# Side-chain preferences of a minibinder against a Chlorovirus thioredoxin

A phenylalanine projects from one helix of the target, a thioredoxin from an unclassified Chlorovirus, and the starting 72-residue minibinder gathers side chains from its first and third helices around it. All structures and binding outcomes described here are computed, and none has been measured.

Target sequence: MRTFHFCRYTYISTKHHYVFCLDYYIRMQTISVGTHLQLFRGIQSGRRHAIVKFTSKGCLACRKMTREFAKMSEVPVDVYDVEYFDNKALGNFFSIKSVPTAILFEGGAQIYRVSGIKGVQDFMNITSGIAANELCIINWDA

Starting binder sequence: MISKEMDEIIIEILEVIDKLKEKRKKGEITKEEIKKAVEKFVKEAEKRFSKKSSDEEKKKLNDFVSSLIEEL

That phenylalanine is target F93, contacted by binder I2, M6, I10, K60 and F64. The binder's first helix also lies along target H36, L37, F40, R41 and Q44, with a salt bridge from binder E15 to target R41. Its third helix reaches target A89 and L90. Each mutant is compared with the baseline, the best design up to that point, and all substitutions are in the binder.

## 1. D7->A

The D7->A mutant is predicted to bind more tightly. In the first helix, the aspartate only grazes target Q44 and G108, whereas alanine settles against that glutamine. Alanine favors helices and avoids holding a poorly paired charge at the interface, either of which could explain the gain. This mutant becomes the baseline.

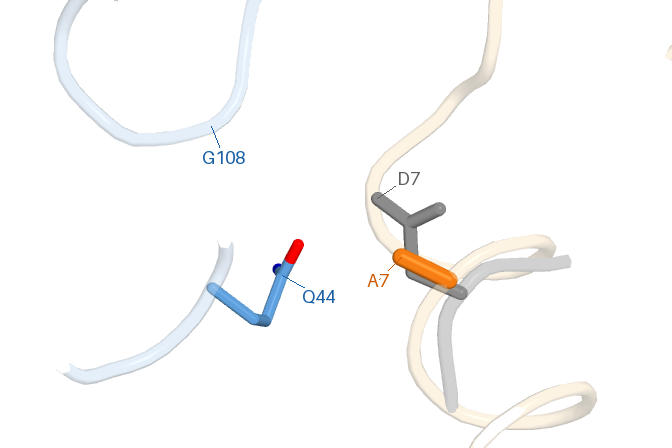
D7->A, with the old side chain in gray, the new one in orange, and target Q44 and G108 in blue. Each close-up shows one of several predicted models, with close polar atoms joined by dashes; the discussion ignores those that don't recur across predictions.

## 2. I2->L/K60->A/E71->Q

With I2->L/K60->A/E71->Q, predicted affinity is essentially unchanged. Leucine in the N-terminal loop adds target F40 and F94 to the existing F93 contact. In the third helix, binder A60 still touches target F93 but loses the lysine's hydrogen bond to its backbone, and position 71 remains peripheral. The effects may be small or may cancel. The baseline is retained.

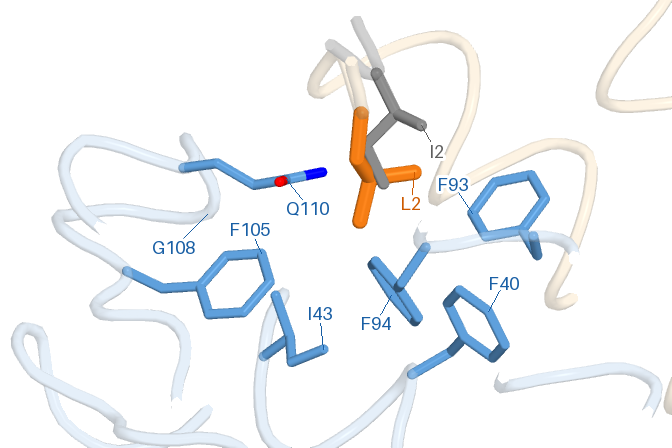
I2->L among target residues including F40, F93 and F94.

## 3. A7->S/L14->K/D18->N

A7->S/L14->K/D18->N brings a large predicted loss and is discarded. The mutant cannot be placed reliably on the target, so only the old contacts offer clues. Binder A7 rests on target Q44, binder D18 skims target L37, and binder L14 lies against target H36, L37 and F40. A charged lysine on this largely nonpolar patch is a plausible cause, although its effect is not isolated.

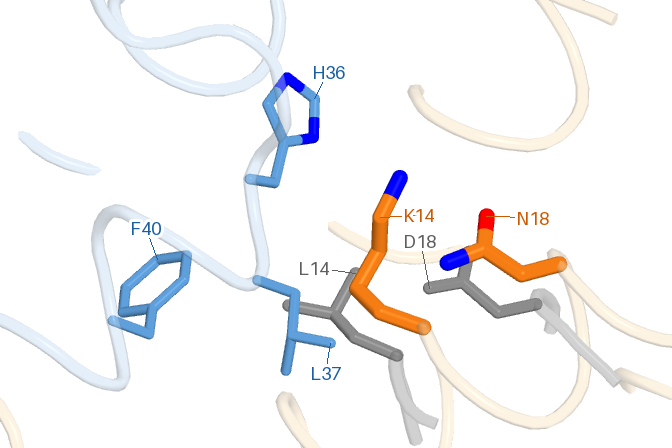
L14->K and D18->N beside target H36, L37 and F40.

## 4. I2->L/D18->E/F64->Y

Predicted affinity increases with I2->L/D18->E/F64->Y. Tyrosine in the third helix keeps the phenylalanine's contacts with target F40, A89, L90 and F93, and adds both packing and a hydrogen bond with target H36. Binder L2 gains target F40, while binder E18 remains at the fringe of target L37.

A ring tipped with a hydroxyl seems well suited to a hydrophobic patch bordered by histidine, but the gain belongs to the combination. All three substitutions enter the baseline.

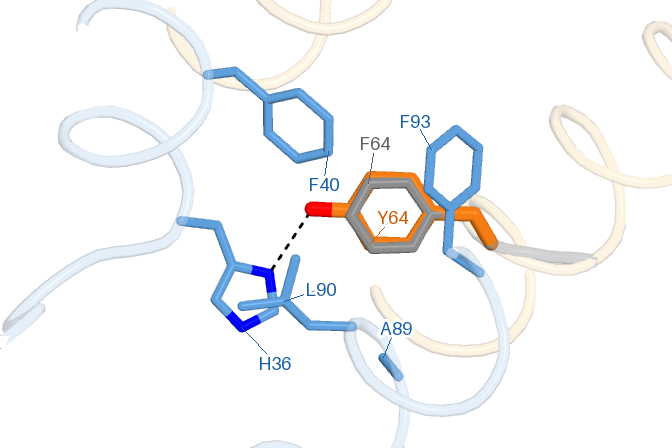
F64->Y with target H36, F40, A89, L90 and F93.

## 5. S53->V/L68->F

The S53->V/L68->F mutant is predicted to bind better. Loop position 53 has no persistent target contact with either side chain. In the third helix, phenylalanine lies against target H36, which the leucine scarcely reaches.

Binder E71 also now contacts target A89 and hydrogen-bonds to the backbone of target K88 and A89, while binder I11 loses target L37. The larger ring may help seat this end of the helix, though a contribution from the valine cannot be excluded. Both substitutions are carried forward.

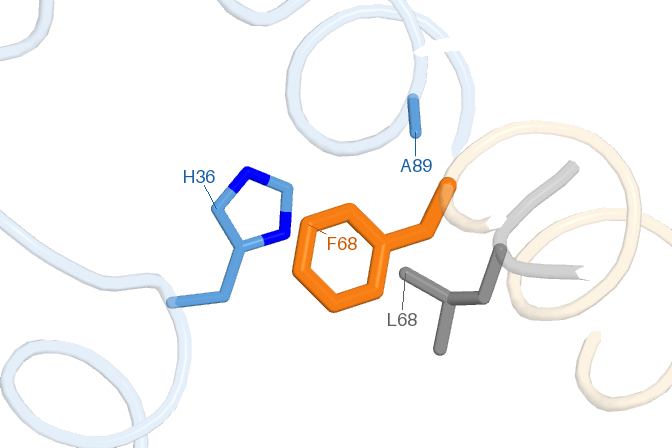
L68->F next to target H36 and A89.

## 6. M1->N/I11->V/F68->L

M1->N/I11->V/F68->L is predicted to bind more weakly, so the baseline stands. Position 1 makes no lasting contact. Valine in the first helix keeps target F40 and R41 but loses Q44, and leucine at 68 retains only a glancing contact with target H36. Both interface side chains become smaller, and new contacts elsewhere, including binder E8 with target Q44, apparently fail to compensate.

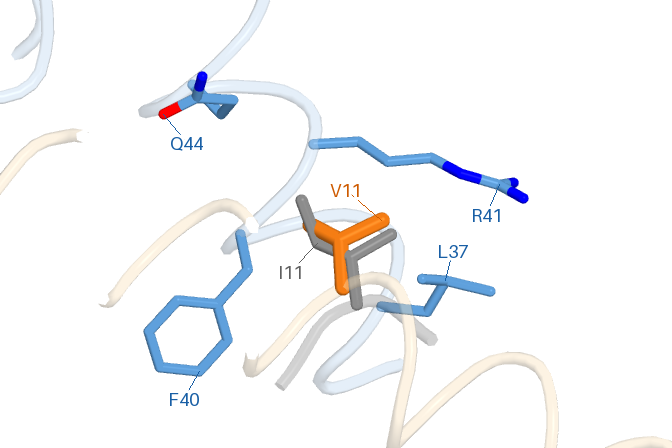
I11->V facing target L37, F40, R41 and Q44.

## 7. S3->N/S67->A

S3->N/S67->A leaves predicted binding about the same. Loop position 3 stays off the interface, and alanine at 67 sits against target A89 just as serine does. The serine hydroxyl therefore appears dispensable. Neither substitution is adopted.

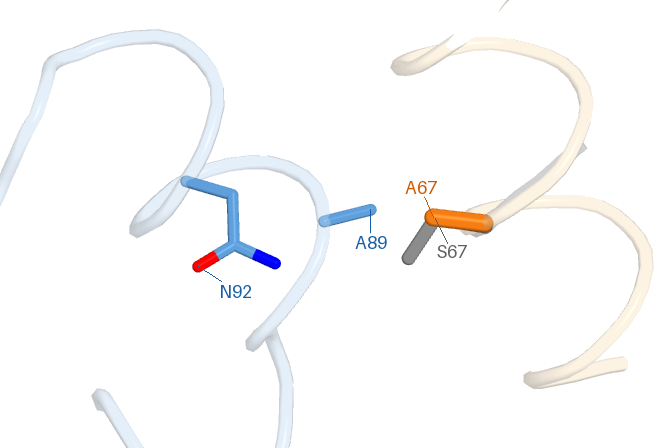
S67->A near target A89 and N92.

## 8. I11->V/E71->Q

For I11->V/E71->Q, predicted affinity decreases sharply, and the baseline is kept. Valine here preserves the contacts with target F40, R41 and Q44. Glutamine, however, gives up the glutamate's packing with target N87 and A89 and its hydrogen bonds to the target backbone. Binder K60 also loses its hydrogen bond to target F93.

A carboxylate can accept backbone hydrogen bonds through both oxygens, an arrangement an amide cannot copy. E71->Q may be tolerated in mutant 2 because that earlier baseline lacks these bonds.

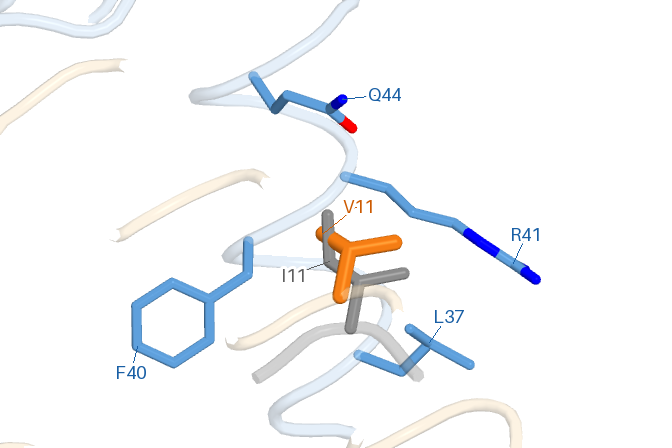
I11->V alongside target L37, F40, R41 and Q44.

## 9. I10->L/E18->Y/Y64->S

The I10->L/E18->Y/Y64->S mutant is predicted to bind far worse and is set aside. Leucine at 10 maintains contact with target F40 and F93, and tyrosine at 18 adds a hydrogen bond to the backbone of target H36. Serine at 64 keeps only target F93, losing H36, F40, A89 and L90. Removing this central ring probably costs much more than the new contacts return.

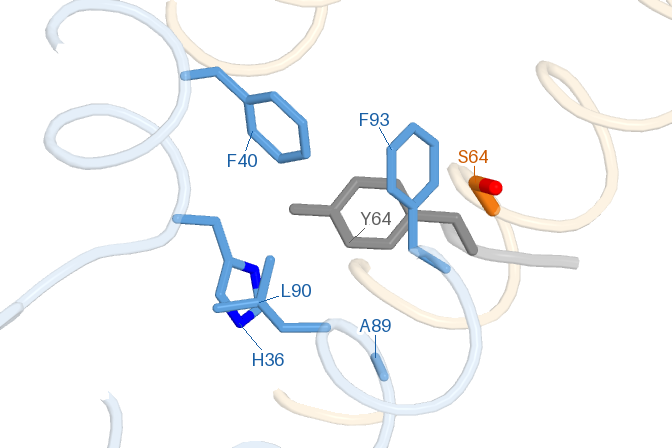
Y64->S amid target H36, F40, A89, L90 and F93.

## 10. K4->A

K4->A makes no appreciable difference to predicted affinity. Lysine and alanine, at the start of the first helix, each only brush target Q44, suggesting that neither the charge nor the length matters much here. The baseline is unchanged.

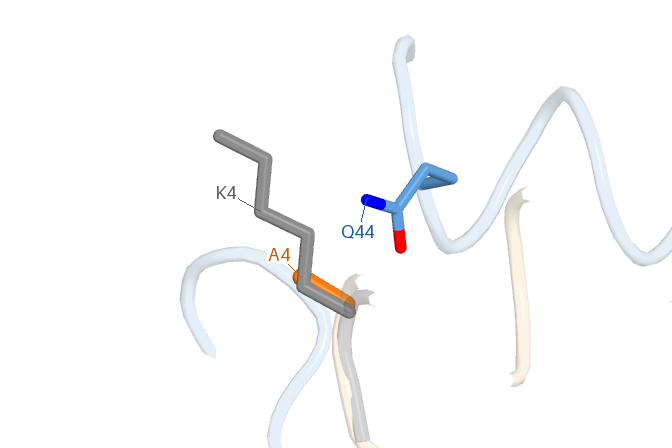
K4->A with target Q44.

## 11. S67->Y/F68->Q/E71->G

S67->Y/F68->Q/E71->G produces a large predicted loss and is not retained. Tyrosine at 67 reaches target K88 as well as A89, but glutamine at 68 only skims target H36 and A89. Glycine at 71 has no side chain to bond with the target backbone and may also loosen the helix end. The loss cannot be apportioned among these neighboring changes.

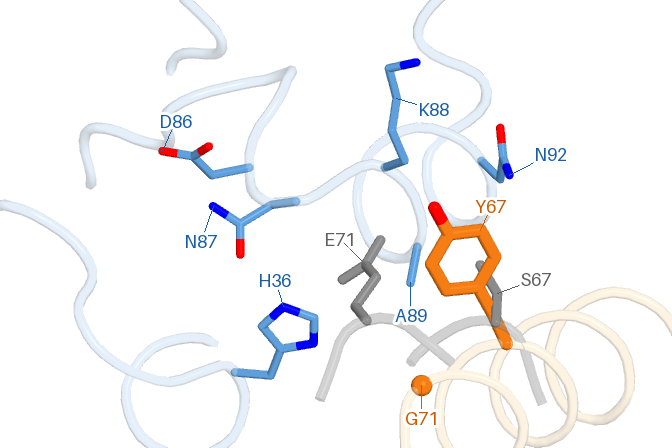
E71->G and S67->Y with target residues including N87, K88 and A89.

## 12. I11->V/K43->R

With I11->V/K43->R, the binder is predicted to bind more weakly, and the baseline stays. Binder position 43, in the second helix, has no stable target contact before or after. Valine at 11 loses target Q44 while keeping F40 and R41. Since the accompanying change is conservative and off the interface, the likelier cause is the shorter reach of valine.

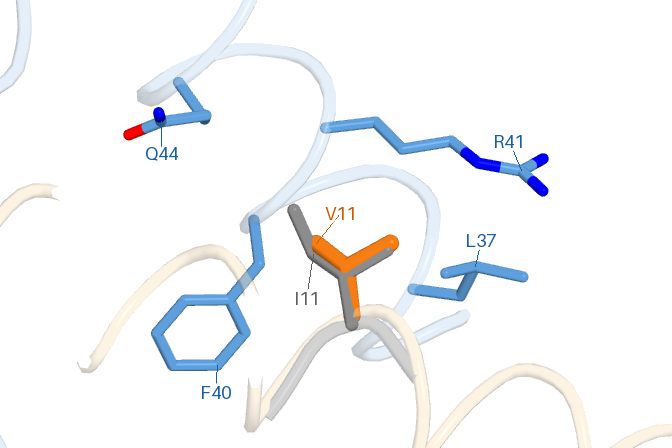
I11->V beside target L37, F40, R41 and Q44.

## 13. K60->A/F68->L

K60->A/F68->L gives a predicted loss and is dropped. Alanine removes the hydrogen bond to the backbone of target F93, leucine largely withdraws from target H36, and binder E71 loses its bond to target K88. Because K60->A is tolerated in mutant 2, the missing ring is the stronger suspect, although the backgrounds differ.

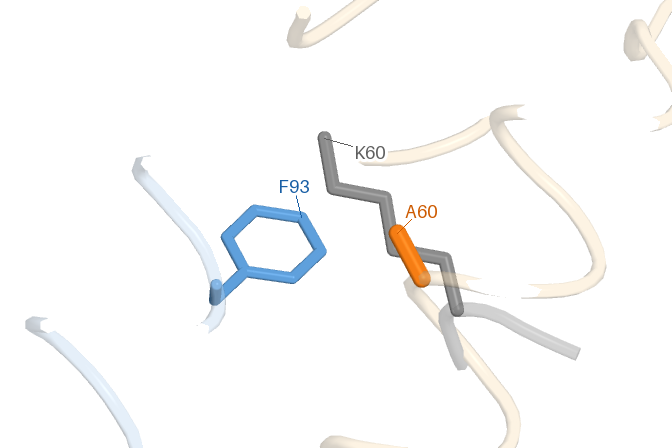
K60->A next to target F93.

## 14. I11->V/F68->L/E71->Q

The I11->V/F68->L/E71->Q mutant is predicted to bind much more weakly, leaving the baseline in place. Valine loses target Q44, leucine hardly reaches target H36, and glutamine lets go of target N87, K88 and A89. Mutant 6 shares the first two substitutions and suffers less, which again suggests that the glutamate's hydrogen bonds matter.

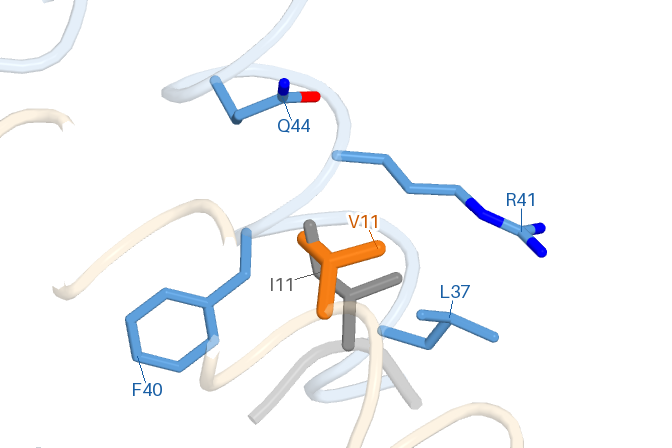
I11->V and the neighboring target residues L37, F40, R41 and Q44.

## 15. K4->L/S67->W

For K4->L/S67->W, predicted affinity decreases, and neither substitution is kept. Leucine at 4 remains marginal, near target Q44 and G107. Tryptophan at 67 extends from target A89 to K88 and N92, while binder E18 loses target L37. The contacts do not clearly explain the result, though a bulky indole may fit poorly at this polar rim.

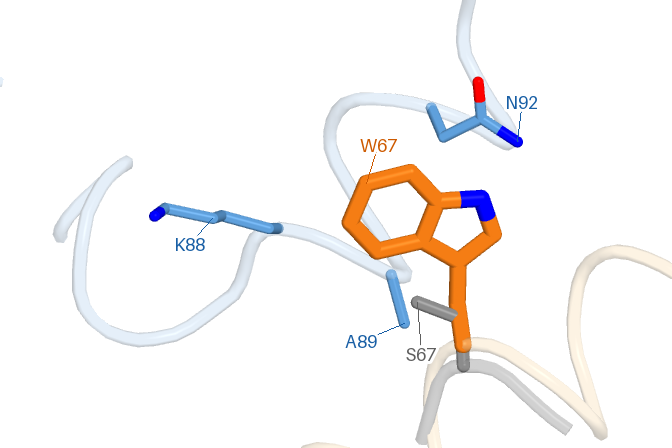
S67->W with target K88, A89 and N92.

## 16. I11->V/F68->S

I11->V/F68->S is predicted to bind far worse, and the baseline holds. Valine trades target Q44 for L37, serine loses target H36 altogether, and binder E71 no longer bonds to target K88. The loss exceeds those of mutants 6 and 12, which also carry the valine, suggesting that a small polar residue serves position 68 less well than leucine or phenylalanine.

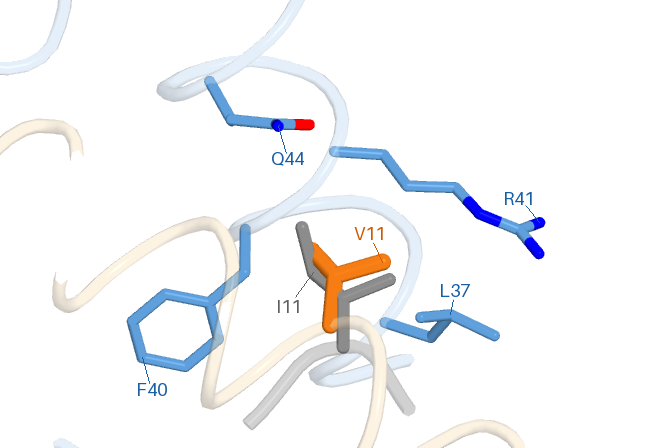
I11->V near target L37, F40, R41 and Q44.

## 17. S3->N/D63->N

The S3->N/D63->N mutant is predicted to bind about as well as the baseline, which it does not replace. Neither loop position 3 nor position 63 in the third helix engages the target consistently, before or after, which probably explains why these polar exchanges are tolerated.

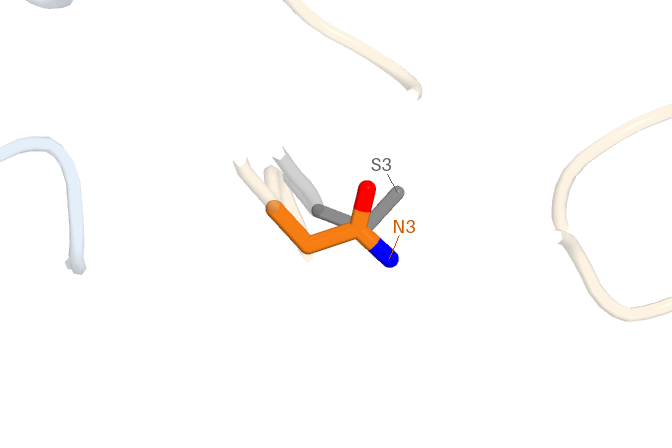
S3->N, with no target residue close enough to be drawn.

## 18. Y64->R

Y64->R causes a large predicted loss and is not adopted. Tyrosine spans target H36, F40, A89, L90 and F93, whereas the arginine mutant has no reliably modelled binding arrangement. This single substitution isolates the importance of position 64. A flexible, charged side chain is presumably a poor replacement for a ring on so hydrophobic a surface.

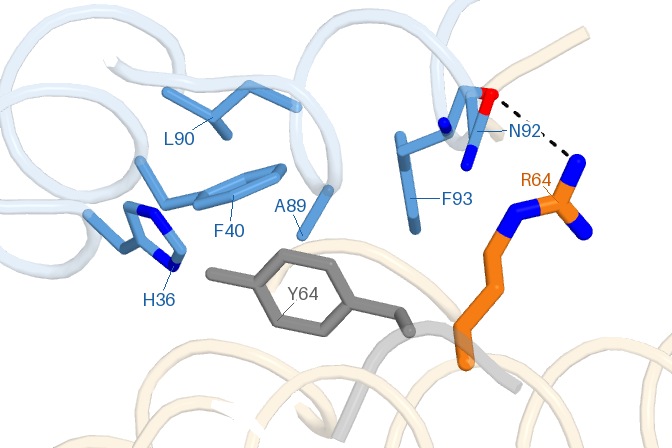
Y64->R among target H36, F40, A89, L90, N92 and F93.

## The final design and the preferences of the site

The best design is mutant 5, which carries I2->L/D7->A/D18->E/S53->V/F64->Y/L68->F. It is predicted to bind far more tightly than the starting binder, and its interface is modelled with confidence.

Final binder sequence: MLSKEMAEIIIEILEVIEKLKEKRKKGEITKEEIKKAVEKFVKEAEKRFSKKVSDEEKKKLNDYVSSFIEEL

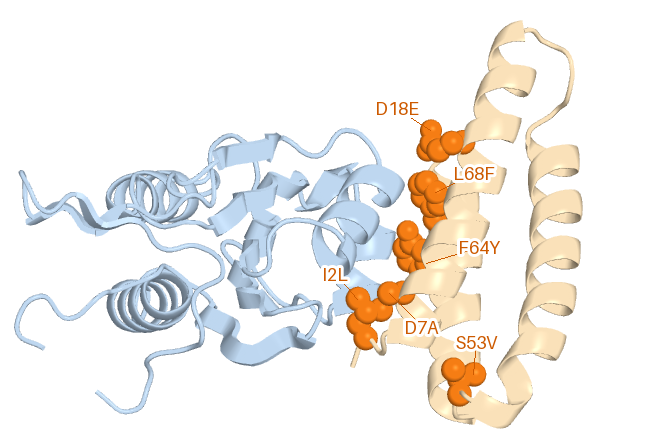
The final complex, with the target in pale blue, the binder in pale orange, and side chains that differ from the start as orange spheres.

The predictions favor a hydrophobic face over target L37, F40 and F93, supplied by binder L2, M6, I10, I11 and L14 together with an aromatic ring at 64. Tyrosine there also hydrogen-bonds to target H36, against which a phenylalanine at binder position 68 can rest. At the edges, they favor alanine over aspartate at binder position 7 and a glutamate at 71 to engage the backbone of target K88 and A89. Binder E15 pairs with target R41, although its contribution is untested.

Binder positions 3, 4, 63 and 67 appear to accept mild substitutions. The clearest change to avoid is arginine at 64. Evidence from combined substitutions also argues against serine at 64, lysine at 14, smaller side chains at 11 or 68, bulky rings at 67, and removing the carboxylate at 71 once it reaches the target backbone.